The target is human protein Hikeshi (HIKESHI).

Target sequence: MFGCLVAGRLVQTAAQQVAEDKFVFDLPDYESINHVVVFMLGTIPFPEGMGGSVYFSYPDSNGMPVWQLLGFVTNGKPSAIFKISGLKSGEGSQHPFGAMNIVRTPSVAQIGISVELLDSMAQQTPVGNAAVSSVDSFTQFTQKMLDNFYNFASSFAVSQAQMTPSPSEMFIPANVVLKWYENFQRRLAQNPLFW

Starting minibinder sequence: SPIQEEFEKLMERAEYHFEFAEKYYEAGDKEYALLYFEFAARIFRKAAELAKKNNDPESYKEAIEYAEEAQKYAEEIQKELEK

Predicted structure:
Amino acid sequence: MFGCLVAGRLVQTAAQQVAEDKFVFDLPDYESINHVVVFMLGTIPFPEGMGGSVYFSYPDSNGMPVWQLLGFVTNGKPSAIFKISGLKSGEGSQHPFGAMNIVRTPSVAQIGISVELLDSMAQQTPVGNAAVSSVDSFTQFTQKMLDNFYNFASSFAVSQAQMTPSPSEMFIPANVVLKWYENFQRRLAQNPLFW
Amino acid sequence: SPIQEEFEKLMERAEYHFEFAEKYYEAGDKEYALLYFEFAARIFRKAAELAKKNNDPESYKEAIEYAEEAQKYAEEIQKELEK
């Protein structure tokens, strides 16, 4: 149905369904998160005339949830990047999650997705500082994805001396991944849109 | 008056969407630009219907002109996305 991605973390694809039309992802250690990606999984679209309102919720000083509208995902915009770093002390918004009182630790926030009519979504205004520039956010997201890829790939590197060769096995020297990473970073710094 | 206050709130909400659409268009996010121009047009038309019911032709004209402008941008962006 939906996915949620934070740079440097595993993608979440198993939302907690808290109602027929409402889905939640937990974000542990949310104070270290600057951006979140929300996207539609698979090929199942929203019903005609519907879309998803995307909310960010964090606990206030009393542990009570504060909900803020980040924006929307629709069949025409099935993935979006939202900035959350500036929202951690913001004003609450009206929200459709009602009296749902999900117990969580003070360091855990949530992404809530409510499937709604487009006409209802248009009545709502996202918080202004959740918007991101596509150029700037894509460069930042891409850099963090590259760091994650490099760290992941490097964790599987083995020395050739530690291996029992198999005729059907193929290996990539670990330094090739590093060289690719360094080259990509250099090109991105020179031209953030080269990709 | 309460009706005039509601009209002004709708116009502000629609203008907010319109500004969001412009920011996303300038940033190259045509899909969000389209979405927010369409939302702006919806809310401007809602404001126009309120003005019409209140027999306020000046407010009606203002809201419809903004709705048509937002819709024009949405249609232009839709054509760009269909290429």
């Amino acid at each position: 149905m939906f996915g949620c991605l934070v740079a440097g973390r595993l993608v979440q694809t198993a939302a907690q369904q808290v109602a027929e039309d409402k889905f939640v992802f937990d974000l542990p250690d949310y104070e270290s998160i600057n951006h979140v990606v929300v996207f539609m999984l698979g090929t199942i679209p929203f019903p005609e005339g519907m879309g998803g309102s995307v909310y960010f919720s964090y606990p206030d000083s009393n542990g009570m949830p504060v909900w803020q509208l980040l924006g929307f995902v629709t069949n025409g915009k099935p993935s979006a990047i939202f900035k959350i770093s500036g929202l951690k002390s913001g004003e609450g918004s009206q929200h459709p999650f009602g009296a749902m009182n999900i117990v969580r630790t003070p360091s855990v926030a949530q992404i809530g997705i409510s499937v709604e009519l487009l006409d209802s979504m248009a009545q709502q205004t996202p918080v202004g500082n959740a918007a991101v520039s596509s150029v700037d956010s894509f460069t930042q997201f891409t850099q963090k994805m590259l760091d994650n890829f490099y760290n992941f790939a490097s964790s599987f590197a083995v020395s050739q001396a530690q291996m029992t060769p198999s005729p059907s096995e193929m290996f990539i020297p670990a330094n090739v991944v590093l060289k690719w990473y360094e080259n990509f970073q250099r090109r991105l710094a020179q031209n953030p849109l080269f990709w | 008056s309460p009706i005039q206050e509601e009209f002004e709130k709708l116009m502000e909400r629609a203008e907010y969407h319109f500004e969001f659409a412009e920011k996303y268009y300038e940033a190259g996010d045509k899909e969000y630009a389209l979405l927010y121009f369409e939302f702006a047009a919806r809310i401007f038309r809602k404001a126009a219907e309120l003005a019409k019911k209140n027999n306020d032709p000046e407010s009606y004209k203002e809201a419809i002109e903004y709705a048509e402008e937002a819709q024009k941008y949405a249609e232009e962006i839709q054509k760009e996305l269909e290429k």

Every structure and outcome described here is a model's prediction, and none comes from an experiment.

The first trial puts leucine in place of Ala27 on the binder's first helix and glutamine in place of Glu49 on its second. Ala27 only grazes target Ser133 and Ser134, and Glu49 has no lasting contact. Honestly, the double mutant looks like a wash in the prediction, so the starting design remains the incumbent, the best so far. Leu27 rests against target Ser133 and makes a backbone hydrogen bond to it, apparently too little to matter.

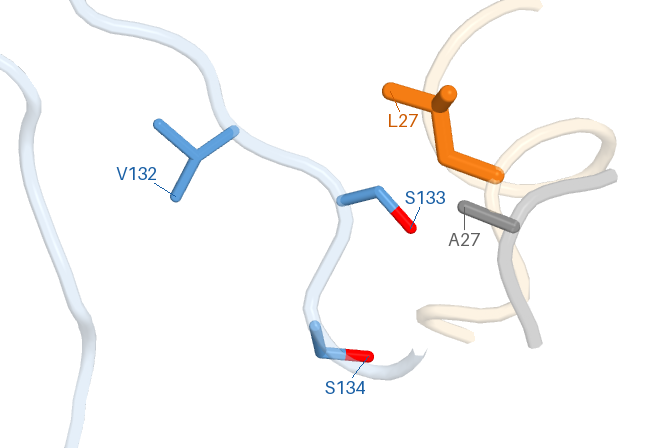
Leucine in place of Ala27, with the old side chain gray, the new one orange, and target Val132, Ser133 and Ser134 blue. In every panel, a dashed line is a polar contact in that particular model; only those that persist from model to model count as bonds in the text.

Next comes leucine in place of Tyr16, a first-helix residue that lies against target Thr125 and Pro126 and hydrogen-bonds to the backbone of Pro126 and Gly128. On this prediction, the mutation would make binding stronger, and it joins the incumbent. Leu16 keeps only the Thr125 contact, while binder Glu31 picks up target Gly76. These contacts do not readily explain the gain.

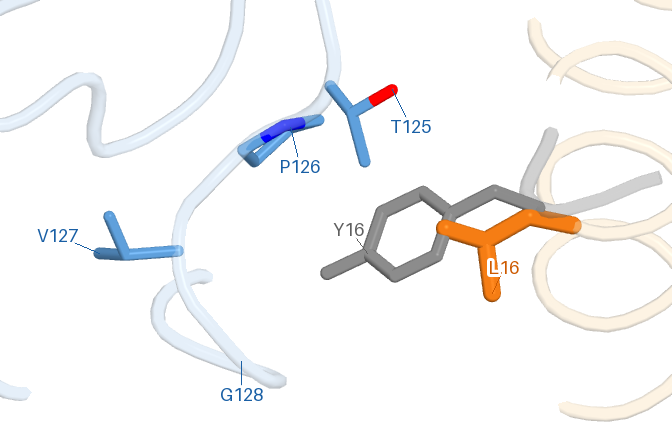
Leucine in place of Tyr16, beside target Thr125 through Gly128.

The third trial combines tyrosine in place of Leu16, leucine in place of Ala27 and proline in place of Lys30. Leu16 touches target Thr125, Ala27 brushes Ser134, Val135 and Gln140, and Lys30, opening the second helix, has no steady partner. This variant's affinity is estimated to be lower than the incumbent's. Tyr16 bonds to the backbone of target Pro126 and Leu27 engages Ser133 and Ser134, but binder Glu31 loses its packing against target Gly76 and Lys77. The neighbouring proline may displace it, though undoing the previous mutation could also account for the decline.

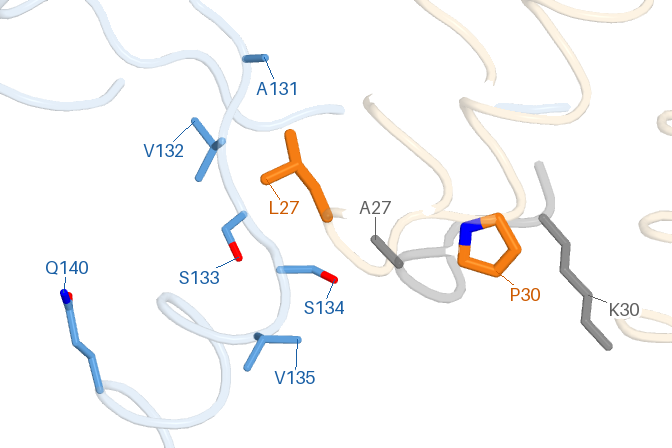
Leucine in place of Ala27 and proline in place of Lys30, with target Ala131 through Val135 and Gln140.

Glutamate in place of Lys30 then reverses the charge at that unengaged position. The predicted affinity it confers trails the incumbent's. Glu30 forms backbone hydrogen bonds with target Phe194 and Trp195, while binder Tyr24 loses its bond to the backbone of target Ala131. The cause is unclear, but new hydrogen bonds evidently guarantee nothing.

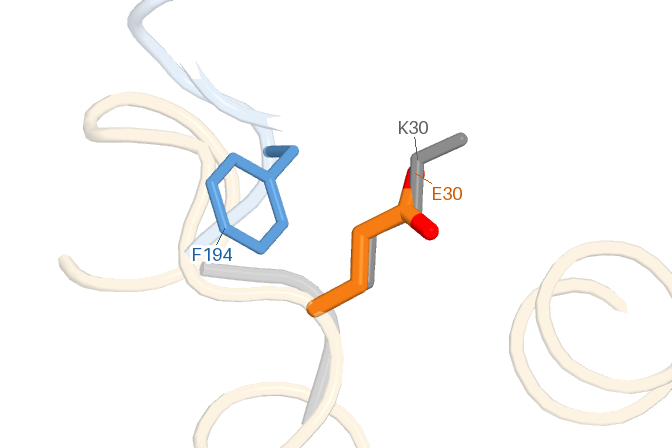
Glutamate in place of Lys30, with target Phe194.

The fifth trial puts tryptophan in place of Phe20, which skims target Thr125, Pro126, Gly128 and Asn129 from the first helix. The modelled mutant honestly looks like a step backward. Trp20 presses against target Pro126, Ala131 and Val132, but binder Leu16 and Ile43 lose target Thr125 and Gln123, respectively. The larger ring may win its contacts by unsettling others.

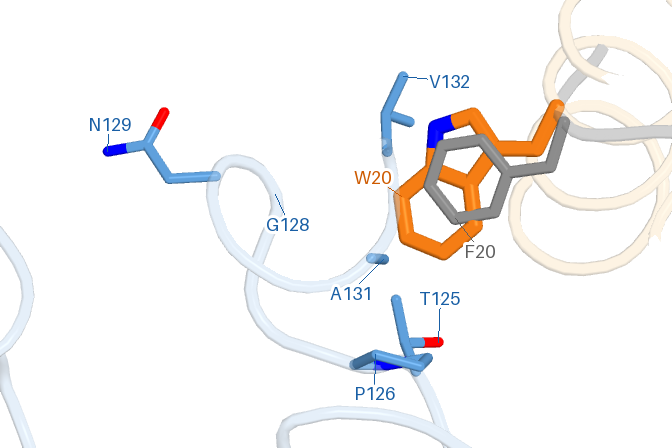
Tryptophan in place of Phe20, with target residues including Pro126, Ala131 and Val132.

Threonine in place of Phe20 follows, with valine in place of Arg42 and glutamine in place of Ile43. On the second helix, Arg42 forms a salt bridge with target Asp119, and Ile43 sits against Ala122 and Gln123. On this prediction, the three mutations would leave binding about the same, and the incumbent stays. Thr20 has no steady contact, Val42 meets target Ala122, and Gln43 keeps isoleucine's partners. The salt bridge seems dispensable here, although opposing effects could be cancelling.

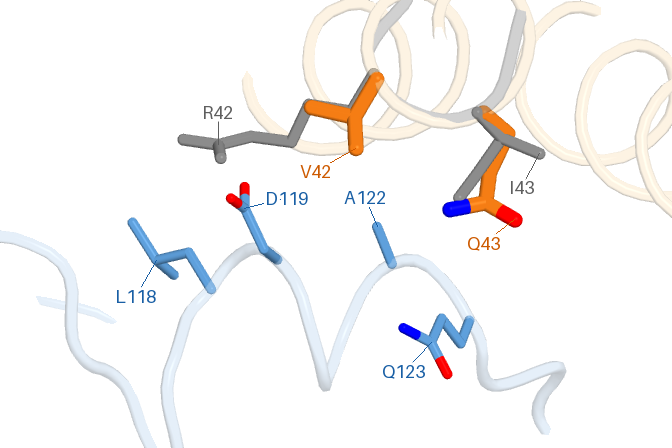
Glutamine in place of Ile43 and valine in place of Arg42, with target Leu118, Asp119, Ala122 and Gln123.

The seventh trial enlarges two lightly engaged residues, with tryptophan in place of both Phe20 and Ala27. The variant's affinity is estimated to be close to the incumbent's, and it is not kept. Trp20 touches target Thr125 and Pro126, and Trp27 spreads across Ala131, Val132 and Ser133. Since Trp20 alone is unfavorable, Trp27 probably offsets its cost.

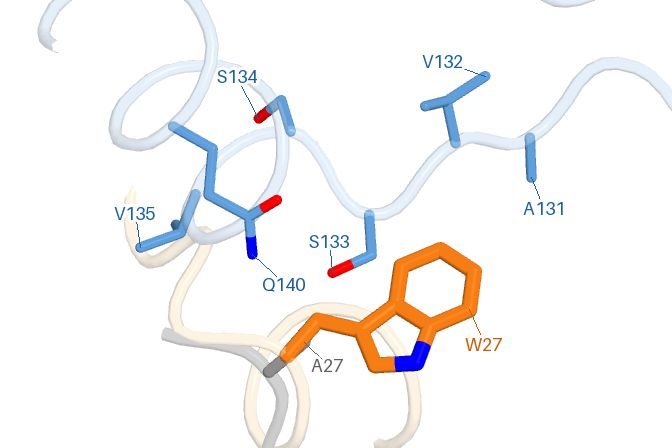
Tryptophan in place of Ala27, with target Ala131 through Val135 and Gln140.

Tryptophan in place of Ala27 is now paired with valine in place of Ile43, the residue against target Ala122 and Gln123. The computed affinity conferred by this pair exceeds the incumbent's, and both carry forward. Trp27 again covers target Ala131 through Ser133, while Val43 keeps only Ala122. The broad indole ring plausibly supplies a packing surface for a loop that alanine cannot reach, but valine's share is not isolated.

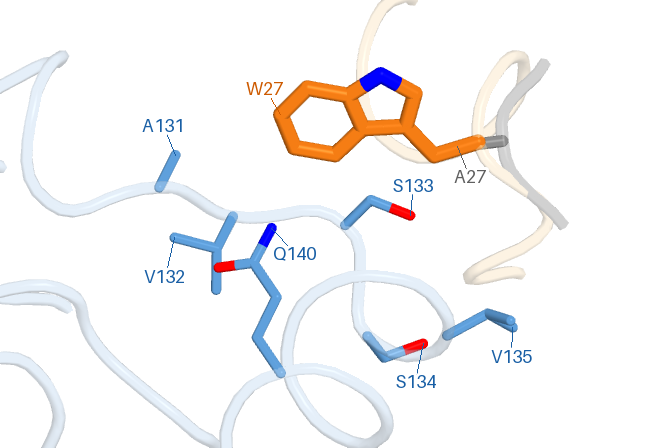
Tryptophan in place of Ala27, among target residues including Ala131, Val132 and Ser133.

The ninth trial puts tryptophan in place of Leu16, arginine in place of Lys23 and methionine in place of Trp27. Along the first helix, Leu16 touches target Thr125, Lys23 grazes Gly128 and Ala131, and Trp27 covers Ala131 through Ser133. Honestly, this mutant looks like a large step backward in the model. Trp16 reaches target Thr125 and Pro126, but neither Arg23 nor Met27 holds a contact, and binder Phe20 and Tyr36 both lose Pro126. Removing the ring at 27 likely contributes.

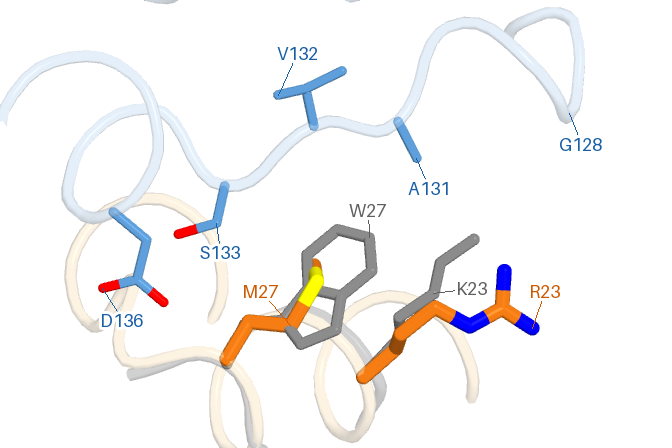
Methionine in place of Trp27 and arginine in place of Lys23, with target Gly128, Ala131 through Ser133 and Asp136.

Next are tyrosine in place of Leu16, threonine in place of Trp27 and isoleucine in place of Val43, changing the residues against target Thr125, Ala131 through Ser133, and Ala122. On this prediction, they would make binding weaker. Tyr16 bonds to the backbone of target Pro126 and Gly128, and Ile43 regains Gln123, but Thr27 touches only Val135. Threonine is probably too small to stand in for the indole.

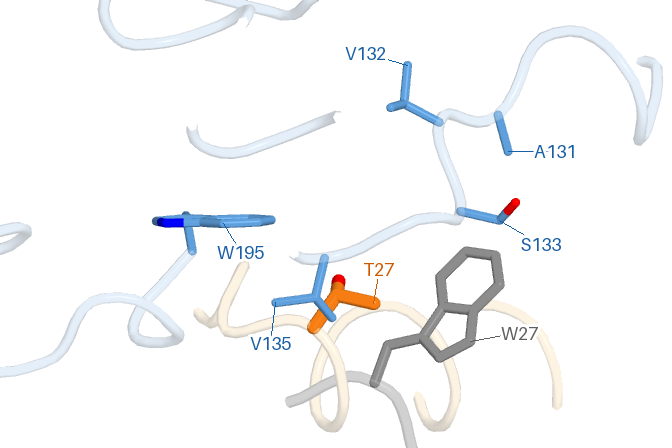
Threonine in place of Trp27, with target Ala131 through Ser133, Val135 and Trp195.

The eleventh trial puts tyrosine in place of Leu16, which touches target Thr125, and arginine in place of Lys23, which skims Gly128 and Ala131. This variant's affinity is estimated to be slightly higher than the incumbent's, and it takes over. Tyr16 keeps Thr125 and bonds to the backbone of Pro126 and Gly128, while binder His17 and Phe20 gain target Thr125 and Ala131. Arg23 has no steady partner. Tyrosine's hydroxyl suits exposed loop backbone, yet leucine wins in the second trial, so either context matters or arginine helps indirectly.

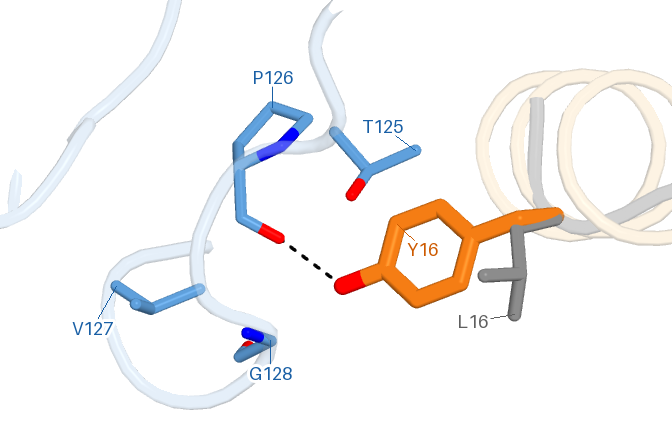
Tyrosine in place of Leu16, beside target Thr125 through Gly128.

Histidine in place of Tyr16, tryptophan in place of Phe20 and methionine in place of Trp27 then change three rings lining the target loop from Thr125 to Ser133. The expected affinity they confer trails the incumbent's. His16 retains only target Thr125, Met27 only Ser133, and Trp20 nothing steady. Thinner coverage of the loop is the likely cause, with no single mutation clearly responsible.

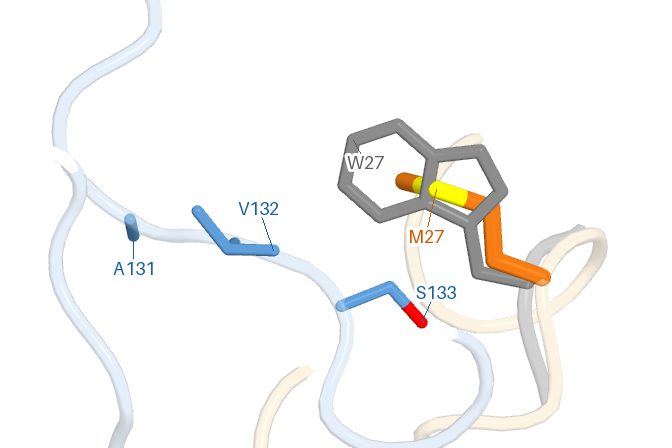
Methionine in place of Trp27, with target Ala131, Val132 and Ser133.

The thirteenth trial puts tryptophan in place of Tyr16 and lysine in place of Trp27, both facing that loop, and isoleucine in place of Val43, against target Ala122. The modelled mutant honestly looks like a major setback. Ile43 keeps Ala122, but Trp16 lacks tyrosine's backbone bonds, Lys27 finds no stable partner, and binder Phe20 loses target Pro126 and Gly128. The first helix's hold on the loop seems to loosen at several points.

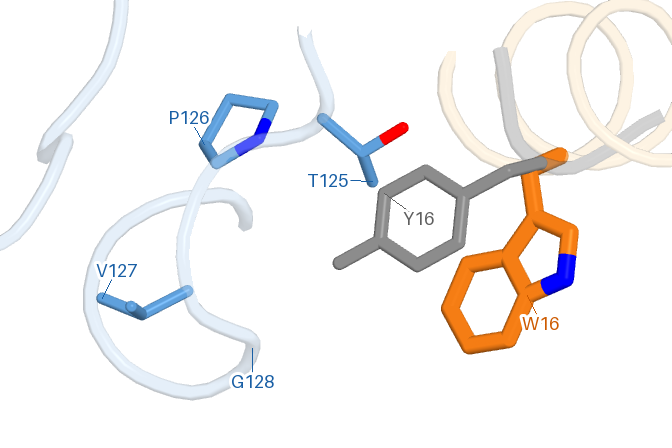
Tryptophan in place of Tyr16, beside target Thr125 through Gly128.

Asparagine in place of Phe39 changes a second-helix residue nestled among target Phe72, Leu118, Met121 and Ala122. On this prediction, it would make binding far weaker. Asn39 keeps only Ala122. This lone mutation isolates the position, and a short polar amide presumably cannot cover the hydrophobic patch as a phenyl ring does.

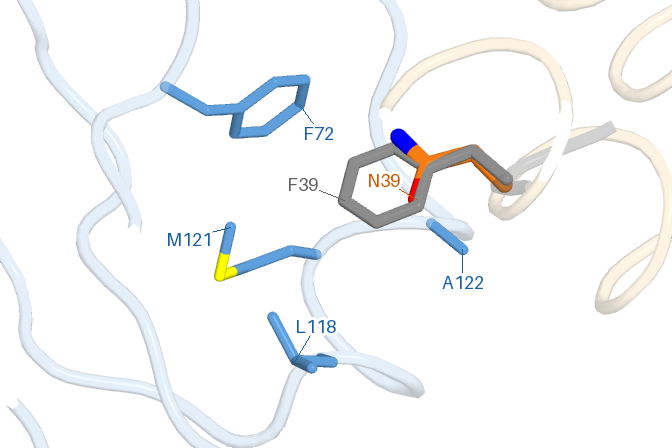
Asparagine in place of Phe39, with target Phe72, Leu118, Met121 and Ala122.

The fifteenth trial puts leucine in place of both Arg23 and Trp27, and isoleucine in place of Val43. Arg23 is unengaged, Trp27 covers target Ala131 through Ser133, and Val43 touches Ala122. The predicted affinity conferred by these mutations falls far behind the incumbent's. Leu23 grazes target Ala131 and Ile43 keeps Ala122. Leu27 touches Ser133 and makes backbone bonds with Ser134 but misses Ala131 and Val132, suggesting that such bonds are a poor substitute for broad packing.

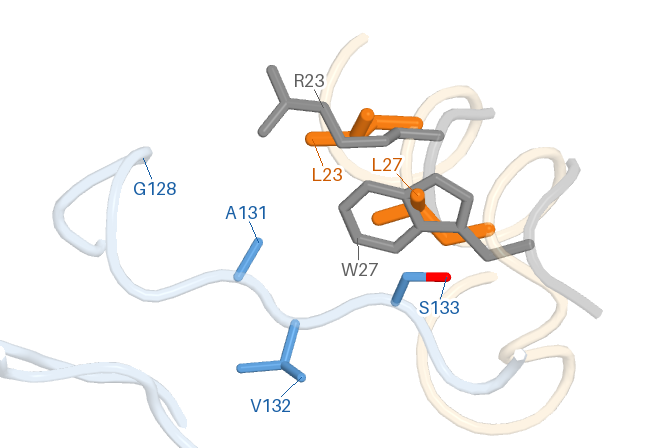
Leucine in place of both Trp27 and Arg23, with target Gly128 and Ala131 through Ser133.

The best design is therefore that of the eleventh trial, predicted to bind far better than the start. It carries arginine in place of Lys23, tryptophan in place of Ala27 and valine in place of Ile43, with Tyr16 restored.

Final sequence: SPIQEEFEKLMERAEYHFEFAERYYEWGDKEYALLYFEFAARVFRKAAELAKKNNDPESYKEAIEYAEEAQKYAEEIQKELEK

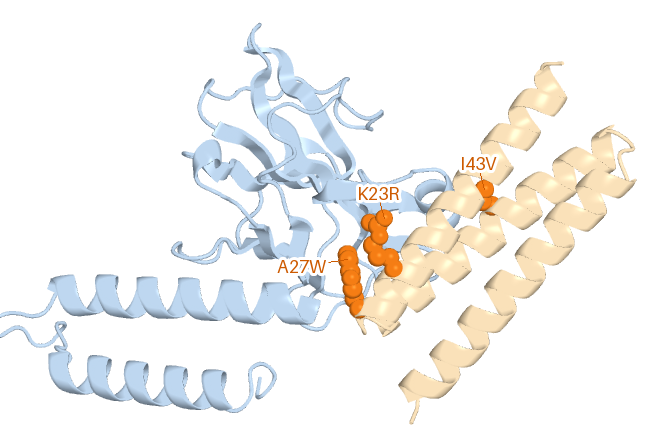
The final complex, with the target pale blue, the binder pale orange and the side chains that differ from the start as orange spheres.

The predictions favor a binder whose first helix lays aromatic side chains along Hikeshi's loop from Thr125 to Ser133. Tryptophan is preferred at binder position 27, where every replacement fares worse, though always alongside other mutations. Position 20 favors phenylalanine over tryptophan, and 16 takes tyrosine or leucine depending on context. Binder Arg13 and His17, never varied, hydrogen-bond to the target backbone from Ala122 to Gln124.

On the second helix, the predictions favor Phe39 against the hydrophobic patch around target Phe72, which the untested binder residues Tyr32, Leu35 and Tyr36 also touch. A compact valine suffices at 43. Binder Asp29 and Arg42 pair with target Lys77 and Asp119, though the latter bridge appears negotiable. The changes to avoid are a small polar residue at 39, loss of the large ring at 27, and glutamate, or possibly proline, at 30.